User: The target site has a tyrosine sitting among acidic residues. What is this protein, and what is the binder?

Expert: The target is a rhodanese-related sulfurtransferase from Halorientalis, possibly a single domain, and the binder is a 65-residue helical minibinder. All structures and outcomes here are computed predictions, with nothing measured.

User: The target sequence is MSNTDIEAVEVARRLETDDAAELFVLDVRKERDYAQRRIPESTNVPVYEDLLQYDYSGLENHLDELPENEEIAVVCKAGVTSARAAEFLRAQGFEAKSVRNGMHAWGRVDHDMQ

The starting binder is SQYEALKRRMERRIAAGRAPSREQLQRLLDFYRRPARRRGAAAGSDDDALIYRYLAGLIDEVDRQ

Computed backbone of the complex, before any changes:
Amino acid sequence: MSNTDIEAVEVARRLETDDAAELFVLDVRKERDYAQRRIPESTNVPVYEDLLQYDYSGLENHLDELPENEEIAVVCKAGVTSARAAEFLRAQGFEAKSVRNGMHAWGRVDHDMQ
Amino acid sequence: SQYEALKRRMERRIAAGRAPSREQLQRLLDFYRRPARRRGAAAGSDDDALIYRYLAGLIDEVDRQ
């Protein structure tokens, strides 16, 4: 499995445990989609359309808000724009991975844990 | 712009005594040089050239120290 991806089930596990390694969940979707449903305790930086165009300026403006000492799980709807964001963040020196299959995968994990 | 955002953040880091290492600068330079941006990005982005020149200049400055 790719070292640049993290599974939604692993995100769920990390959020429910007291493991020493902290996980910061960054949601790059549009504000409207984030407001409707989101991973608990995630942070929204709505740069979806920027990422579609490989424009990282919006995300660049928010880098000072991101943890340098924690793993960052980046989520979008299906995993495409979050993979671009995670790659950019890794170039910036962050420990960033993309949530594989995005909120589609999260939705299945969240449902199964009812 | 991407150039202005990158430059502004870099200047803040340098002013705060958190100047990036040569390795970090090289990683950024490599990111902005990769051909994948051309396949999916808007054609003819002048920001990439500005970013490259800026980062190369920072690397040169580090190498002179």

How do they meet?

Expert: On the binder's first helix, Gln2 hydrogen-bonds to the backbone of target Tyr54 and Tyr56, while Arg9 and Arg12 form salt bridges with target Asp64. On its second, Leu28 and Phe31 rest around target Ala91, and Arg34 pairs with target Glu87. Each trial makes swaps in the template, the best binder so far.

User: What is Ala5→Glu + Arg9→Ser + Leu28→Tyr likely to do to binding?

Expert: Likely diminish it greatly, leaving no reliable pose. Serine cannot replace Arg9's salt bridge, and Glu5 would put a negative charge beside target Glu60, though neither is tested alone.

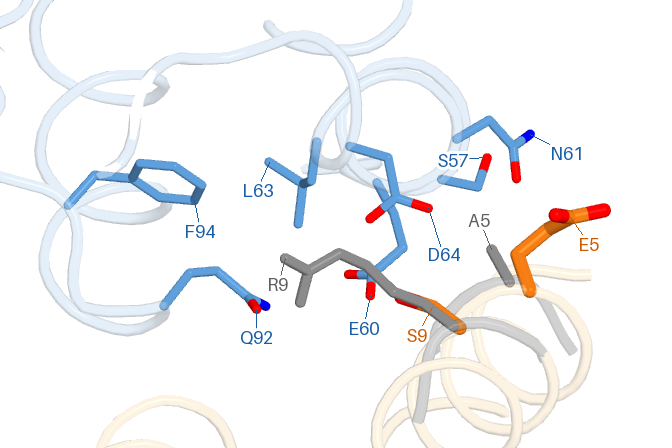
Arg9→Ser and Ala5→Glu on the template's pose near target Glu60 and Asp64, with old side chains gray, new ones orange and target residues blue. Throughout, dashed lines are the polar contacts of just the one model drawn; only those that persist from model to model count as bonds in the text.

User: Does Arg9→Tyr + Tyr52→Leu + Arg53→Met favour binding or disfavour it?

Expert: The prediction disfavours it, and the pose is uncertain. Only Arg9 has steady target contacts among these, so losing its charge may matter, but the third-helix swaps could contribute.

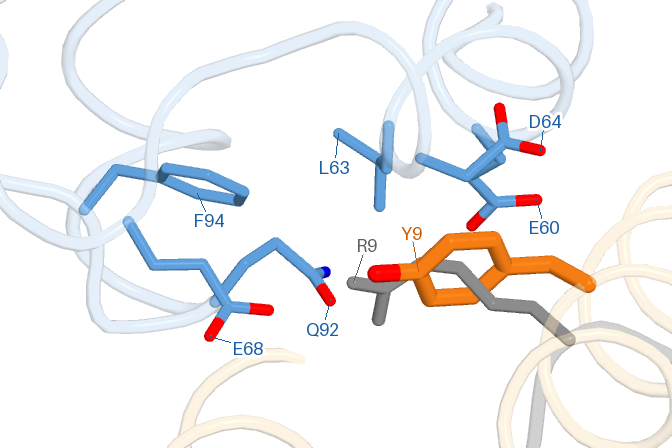
Arg9→Tyr near target Leu63 and Asp64.

User: Is Leu6→Tyr + Leu28→Phe + Ala42→Gly an upgrade or a downgrade?

Expert: Neither; a predicted sideways move. The pose shifts: binder position 6 leaves target Glu60 for Ala91 and Gln92, and Phe28 lies against target Arg90, Ala91 and Gly93. Binder Gln2 loses its bond to target Tyr54 but gains one to Glu60, so gains and losses may cancel. The template stays.

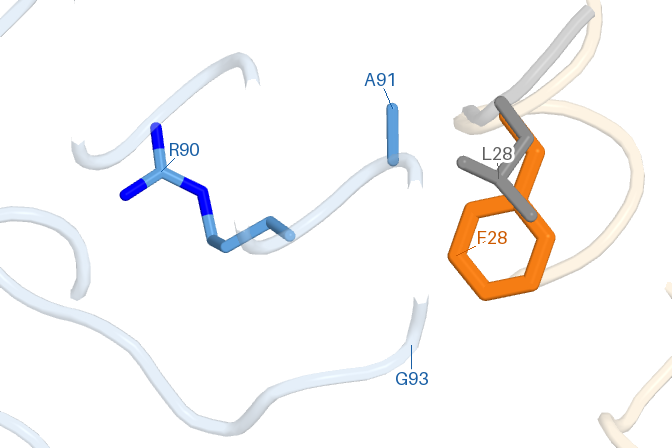
Leu28→Phe by target Arg90, Ala91 and Gly93, with the old binder overlaid on the new pose.

User: Evaluate the effect of Gln2→Val + Leu28→Tyr + Gly40→Tyr on affinity.

Expert: Predicted affinity decreases, and no clear pose emerges. Valine lacks the amide that Gln2 offers the target backbone, and tyrosine could crowd target Ala91 at position 28 or restrict the binder's loop at 40.

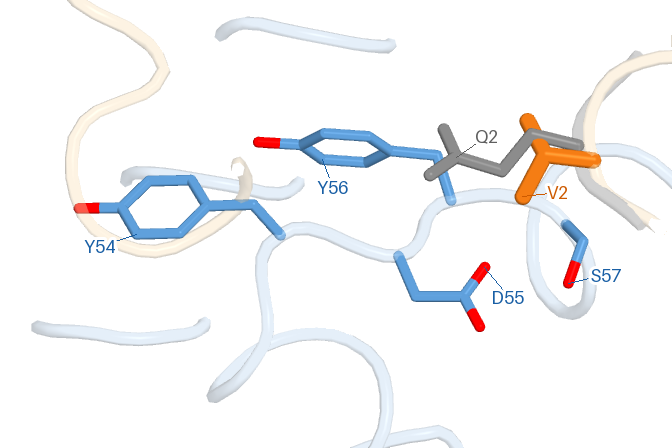
Gln2→Val on the template's pose near target Tyr54 and Tyr56.

User: Should Leu28→Ile + Phe31→Met be avoided?

Expert: Yes, modelled binding drops sharply, with no dependable pose. Binder Phe31 nestles among target Tyr56, Glu87, Phe88 and Ala91. Flexible methionine may fill that aromatic patch poorly, and isoleucine, branched near the backbone, may fit worse than leucine.

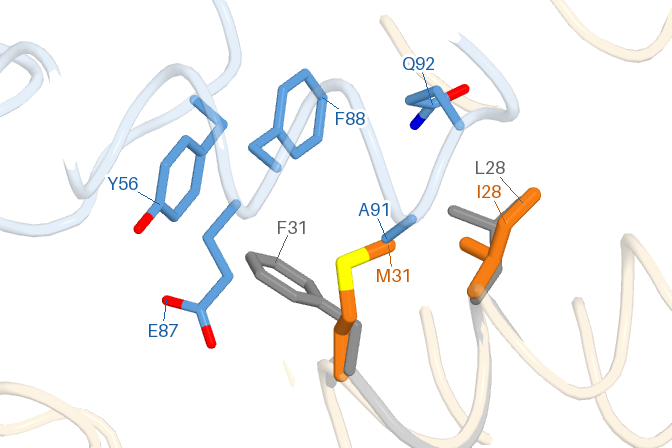
Phe31→Met and Leu28→Ile on the template's pose near target Tyr56, Phe88 and Ala91.

User: Claim: Arg9→Leu + Arg12→Tyr and the template bind about equally. True or false?

Expert: False; the variant is predicted to bind far worse and finds no convincing pose. Both salt bridges to target Asp64 go at once, and neutral side chains presumably cannot compensate.

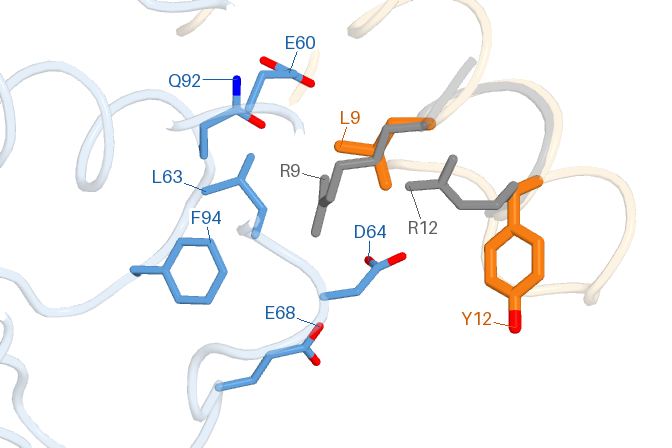
Arg9→Leu and Arg12→Tyr on the template's pose near target Leu63 and Asp64.

User: What is Arg18→Lys likely to do?

Expert: Likely enhance binding, so this becomes the template. In a binder loop, Arg18 grazes target Asp64 and Glu68, whereas lysine makes no steady contact. Binder Arg9 gains a hydrogen bond to target Gln92 and Gln2 leaves target Ser57, so the benefit may be indirect.

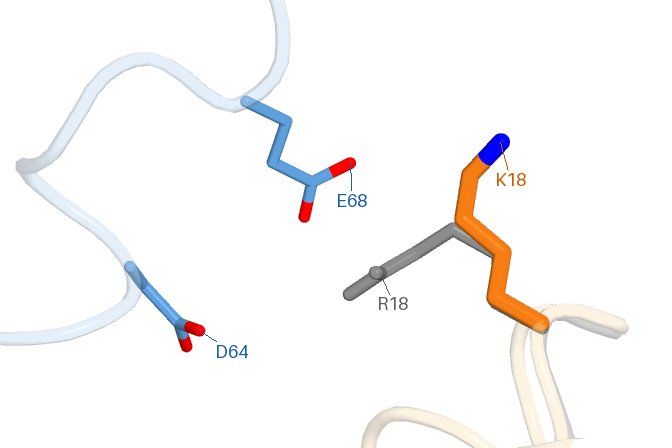
Arg18→Lys near target Asp64 and Glu68.

User: Does Arg9→Tyr + Ile14→Arg + Ala49→Asp favour binding?

Expert: It strongly disfavours predicted binding, and the pose is unresolved. Binder positions 14 and 49 have no steady target contact, which casts suspicion on losing Arg9's bonds to target Asp64 and Gln92.

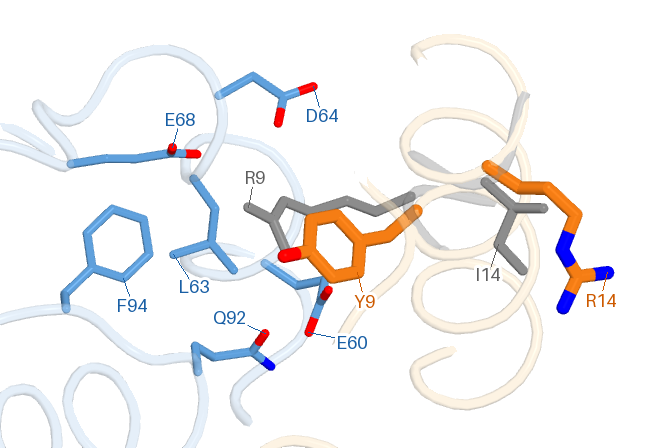
Arg9→Tyr and Ile14→Arg on the template's pose, with target Leu63, Asp64 and Gln92.

User: Is Arg9→Lys an upgrade or a downgrade?

Expert: A predicted downgrade. The binder docks differently, with Lys9 pairing with target Asp50 instead of Asp64. Charge alone seems insufficient here, perhaps because lysine lacks arginine's reach and forked hydrogen-bonding tip.

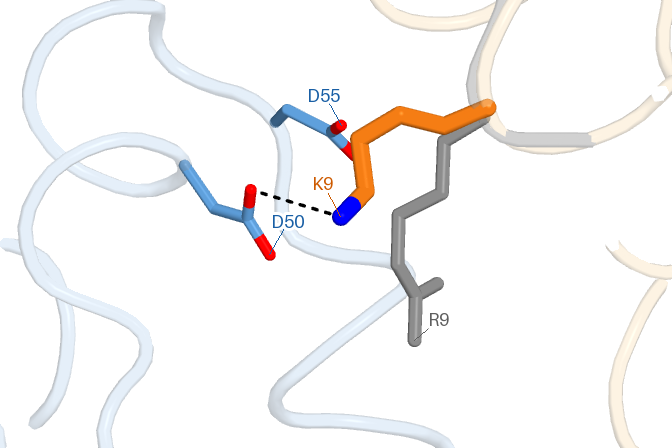
Arg9→Lys by target Asp50 and Asp55, with the old binder overlaid on the new pose.

User: Evaluate Arg9→Tyr by itself.

Expert: Computed affinity decreases steeply, and no trustworthy pose remains. This isolates the swap: in this template, tyrosine apparently cannot make up for arginine's contacts with target Leu63, Asp64 and Gln92.

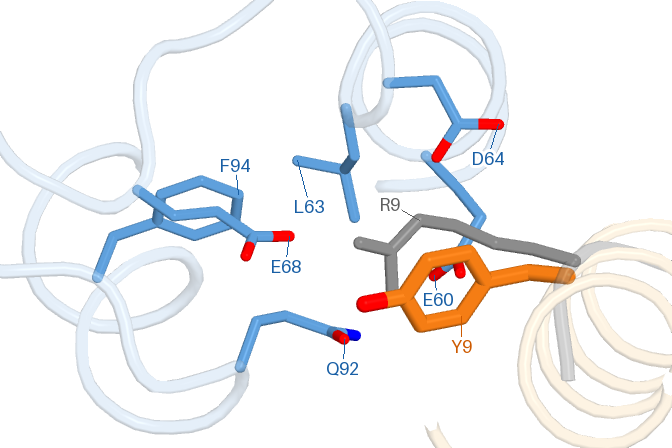
Arg9→Tyr on the template's pose near target Leu63, Asp64 and Gln92.

User: Should Leu28→Tyr + Phe31→Leu be avoided?

Expert: Yes, predicted binding drops. In an altered pose, binder Leu31 keeps target Tyr56 and Phe88 but loses Glu87 and Ala91, while Tyr28 moves onto target Glu87, Arg90 and Ala91. A large residue at 28 with a smaller one at 31 seems a poorer fit.

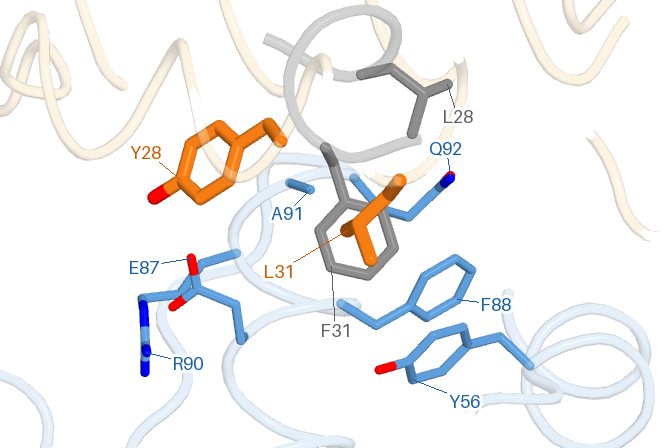
Phe31→Leu and Leu28→Tyr against target Tyr56, Phe88 and Ala91.

User: Claim: Lys7→Arg and the template bind about equally. True or false?

Expert: True, about equally in the prediction. Neither side chain steadily touches the target from this first-helix position, and the charge is unchanged. The template keeps lysine.

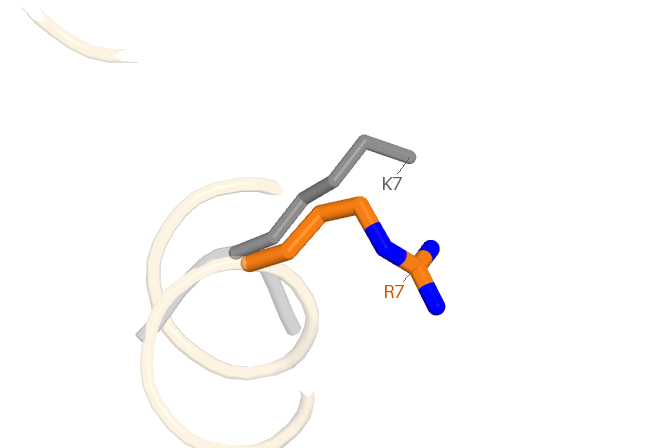
Lys7→Arg, with no target residue close enough to draw.

User: What is Arg9→Tyr + Pro35→Glu likely to do?

Expert: Likely enhance binding, and both swaps enter the template. Binder Tyr9 keeps only the contact with target Leu63. Unlike the proline, Glu35 rests against target Tyr54 and Tyr56 and hydrogen-bonds to Tyr56, despite sitting near the like-charged Glu87. Binder Arg13 and Lys18 gain salt bridges to target Glu68.

Since Arg9→Tyr alone is strongly unfavourable, Pro35→Glu makes the difference. Removing proline may steady the second helix, letting the binder do without Arg9.

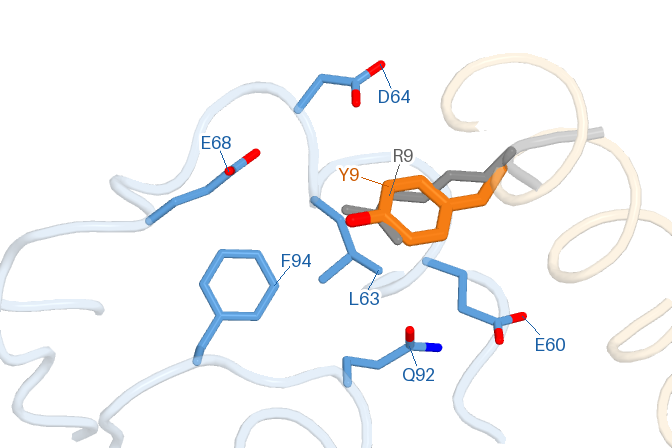
Arg9→Tyr near target Leu63, Asp64 and Glu68.

User: Does Ala41→Gly + Tyr52→Leu favour binding or disfavour it?

Expert: Neither, the prediction suggests, so the template stands. Both positions, in a binder loop and the third helix, lack steady target contact. Binder Glu35 loses its bond to target Tyr56 and Arg38 its bridge to target Glu87, perhaps offset by Glu35 moving away from that acid.

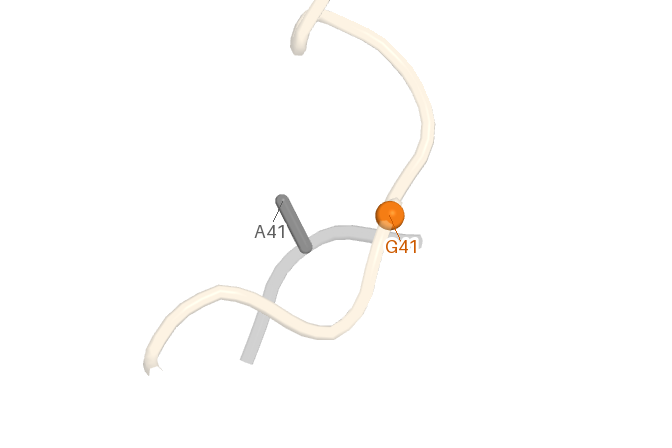
Ala41→Gly, with no target residue close enough to draw.

User: Is Lys7→Arg + Met10→Gln + Ile14→Arg an upgrade or a downgrade?

Expert: A predicted upgrade, and the new template. The contacts don't explain it: binder position 10 only brushes target Gln92 before and after, 7 and 14 make no steady contact, and Arg8 loses a hydrogen bond to target Asn61. A more polar, more positive first helix may suit this acidic surface.

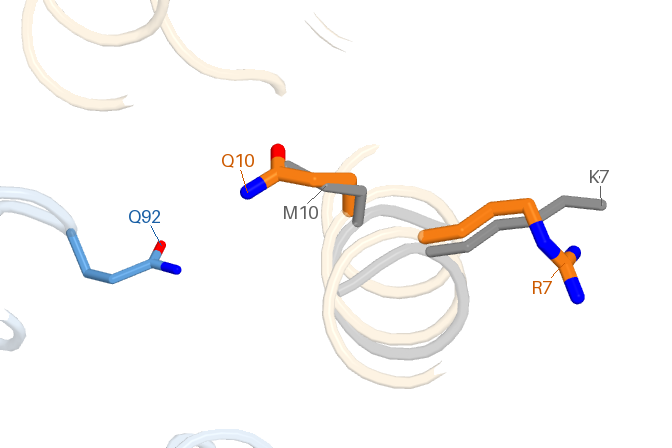
Met10→Gln and Lys7→Arg, with target Gln92.

User: Evaluate Leu6→Ala + Glu35→Ala + Tyr52→Leu.

Expert: Predicted affinity increases, and all three are kept. Where binder Leu6 leans on target Glu60, Ala6 makes a backbone hydrogen bond to it. Ala35 only skims target Tyr54 and Tyr56, but removes the negative charge beside Glu87. Leu52 stays off the interface. No swap can be singled out, though glutamate's contacts look dispensable, which fits the idea that losing proline is what matters.

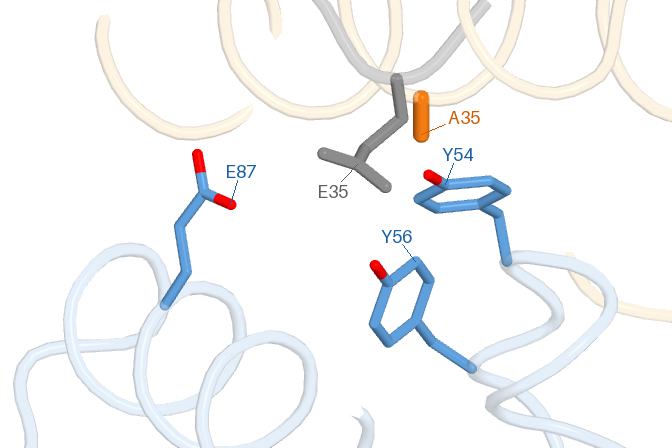
Glu35→Ala near target Tyr54, Tyr56 and Glu87.

User: Which design is best overall?

Expert: This last one, predicted to bind far better than the start, with a confidently modelled interface.

Its sequence is SQYEAARRYQERRRAAGKAPSREQLQRLLDFYRRAARRRGAAAGSDDDALILRYLAGLIDEVDRQ

It carries Leu6→Ala + Lys7→Arg + Arg9→Tyr + Met10→Gln + Ile14→Arg + Arg18→Lys + Pro35→Ala + Tyr52→Leu.

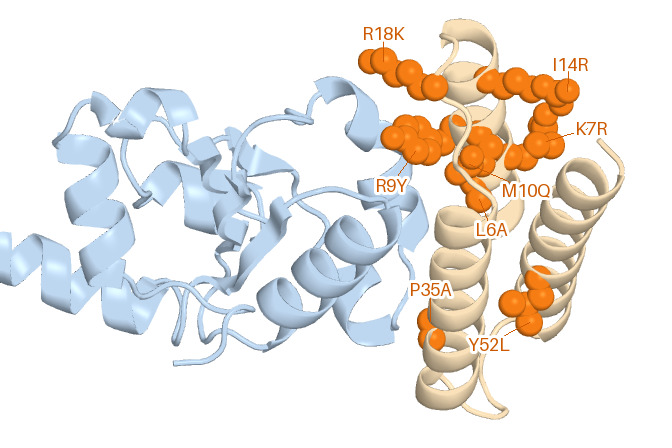
The final complex, target pale blue and binder pale orange, with side chains that differ from the start as orange spheres.

User: What does this target want from a binder?

Expert: The predictions favour a hydrophobic anchor ringed by positive charge. Binder Phe31 fills the patch at target Tyr56 and Phe88, with Leu28 beside it on Ala91 and Gln92. Binder Arg12 meets target Asp64, Arg13 and Lys18 meet Glu68, and Arg34 and Arg38 meet Glu87. Binder Gln2, Gln24 and Arg39 hydrogen-bond to the target backbone, while small Ala5 and Ala6 sit against target Glu60, which also accepts a hydrogen bond from binder Tyr32.

Binder position 9 depends on context: arginine is favoured while Pro35 remains, and tyrosine works against target Leu63 once that proline is replaced. The predictions argue against lysine at 9 and against removing both charges facing target Asp64. They also discourage giving up Phe31 or Gln2, or placing tyrosine at 28, although those swaps appear only in combinations.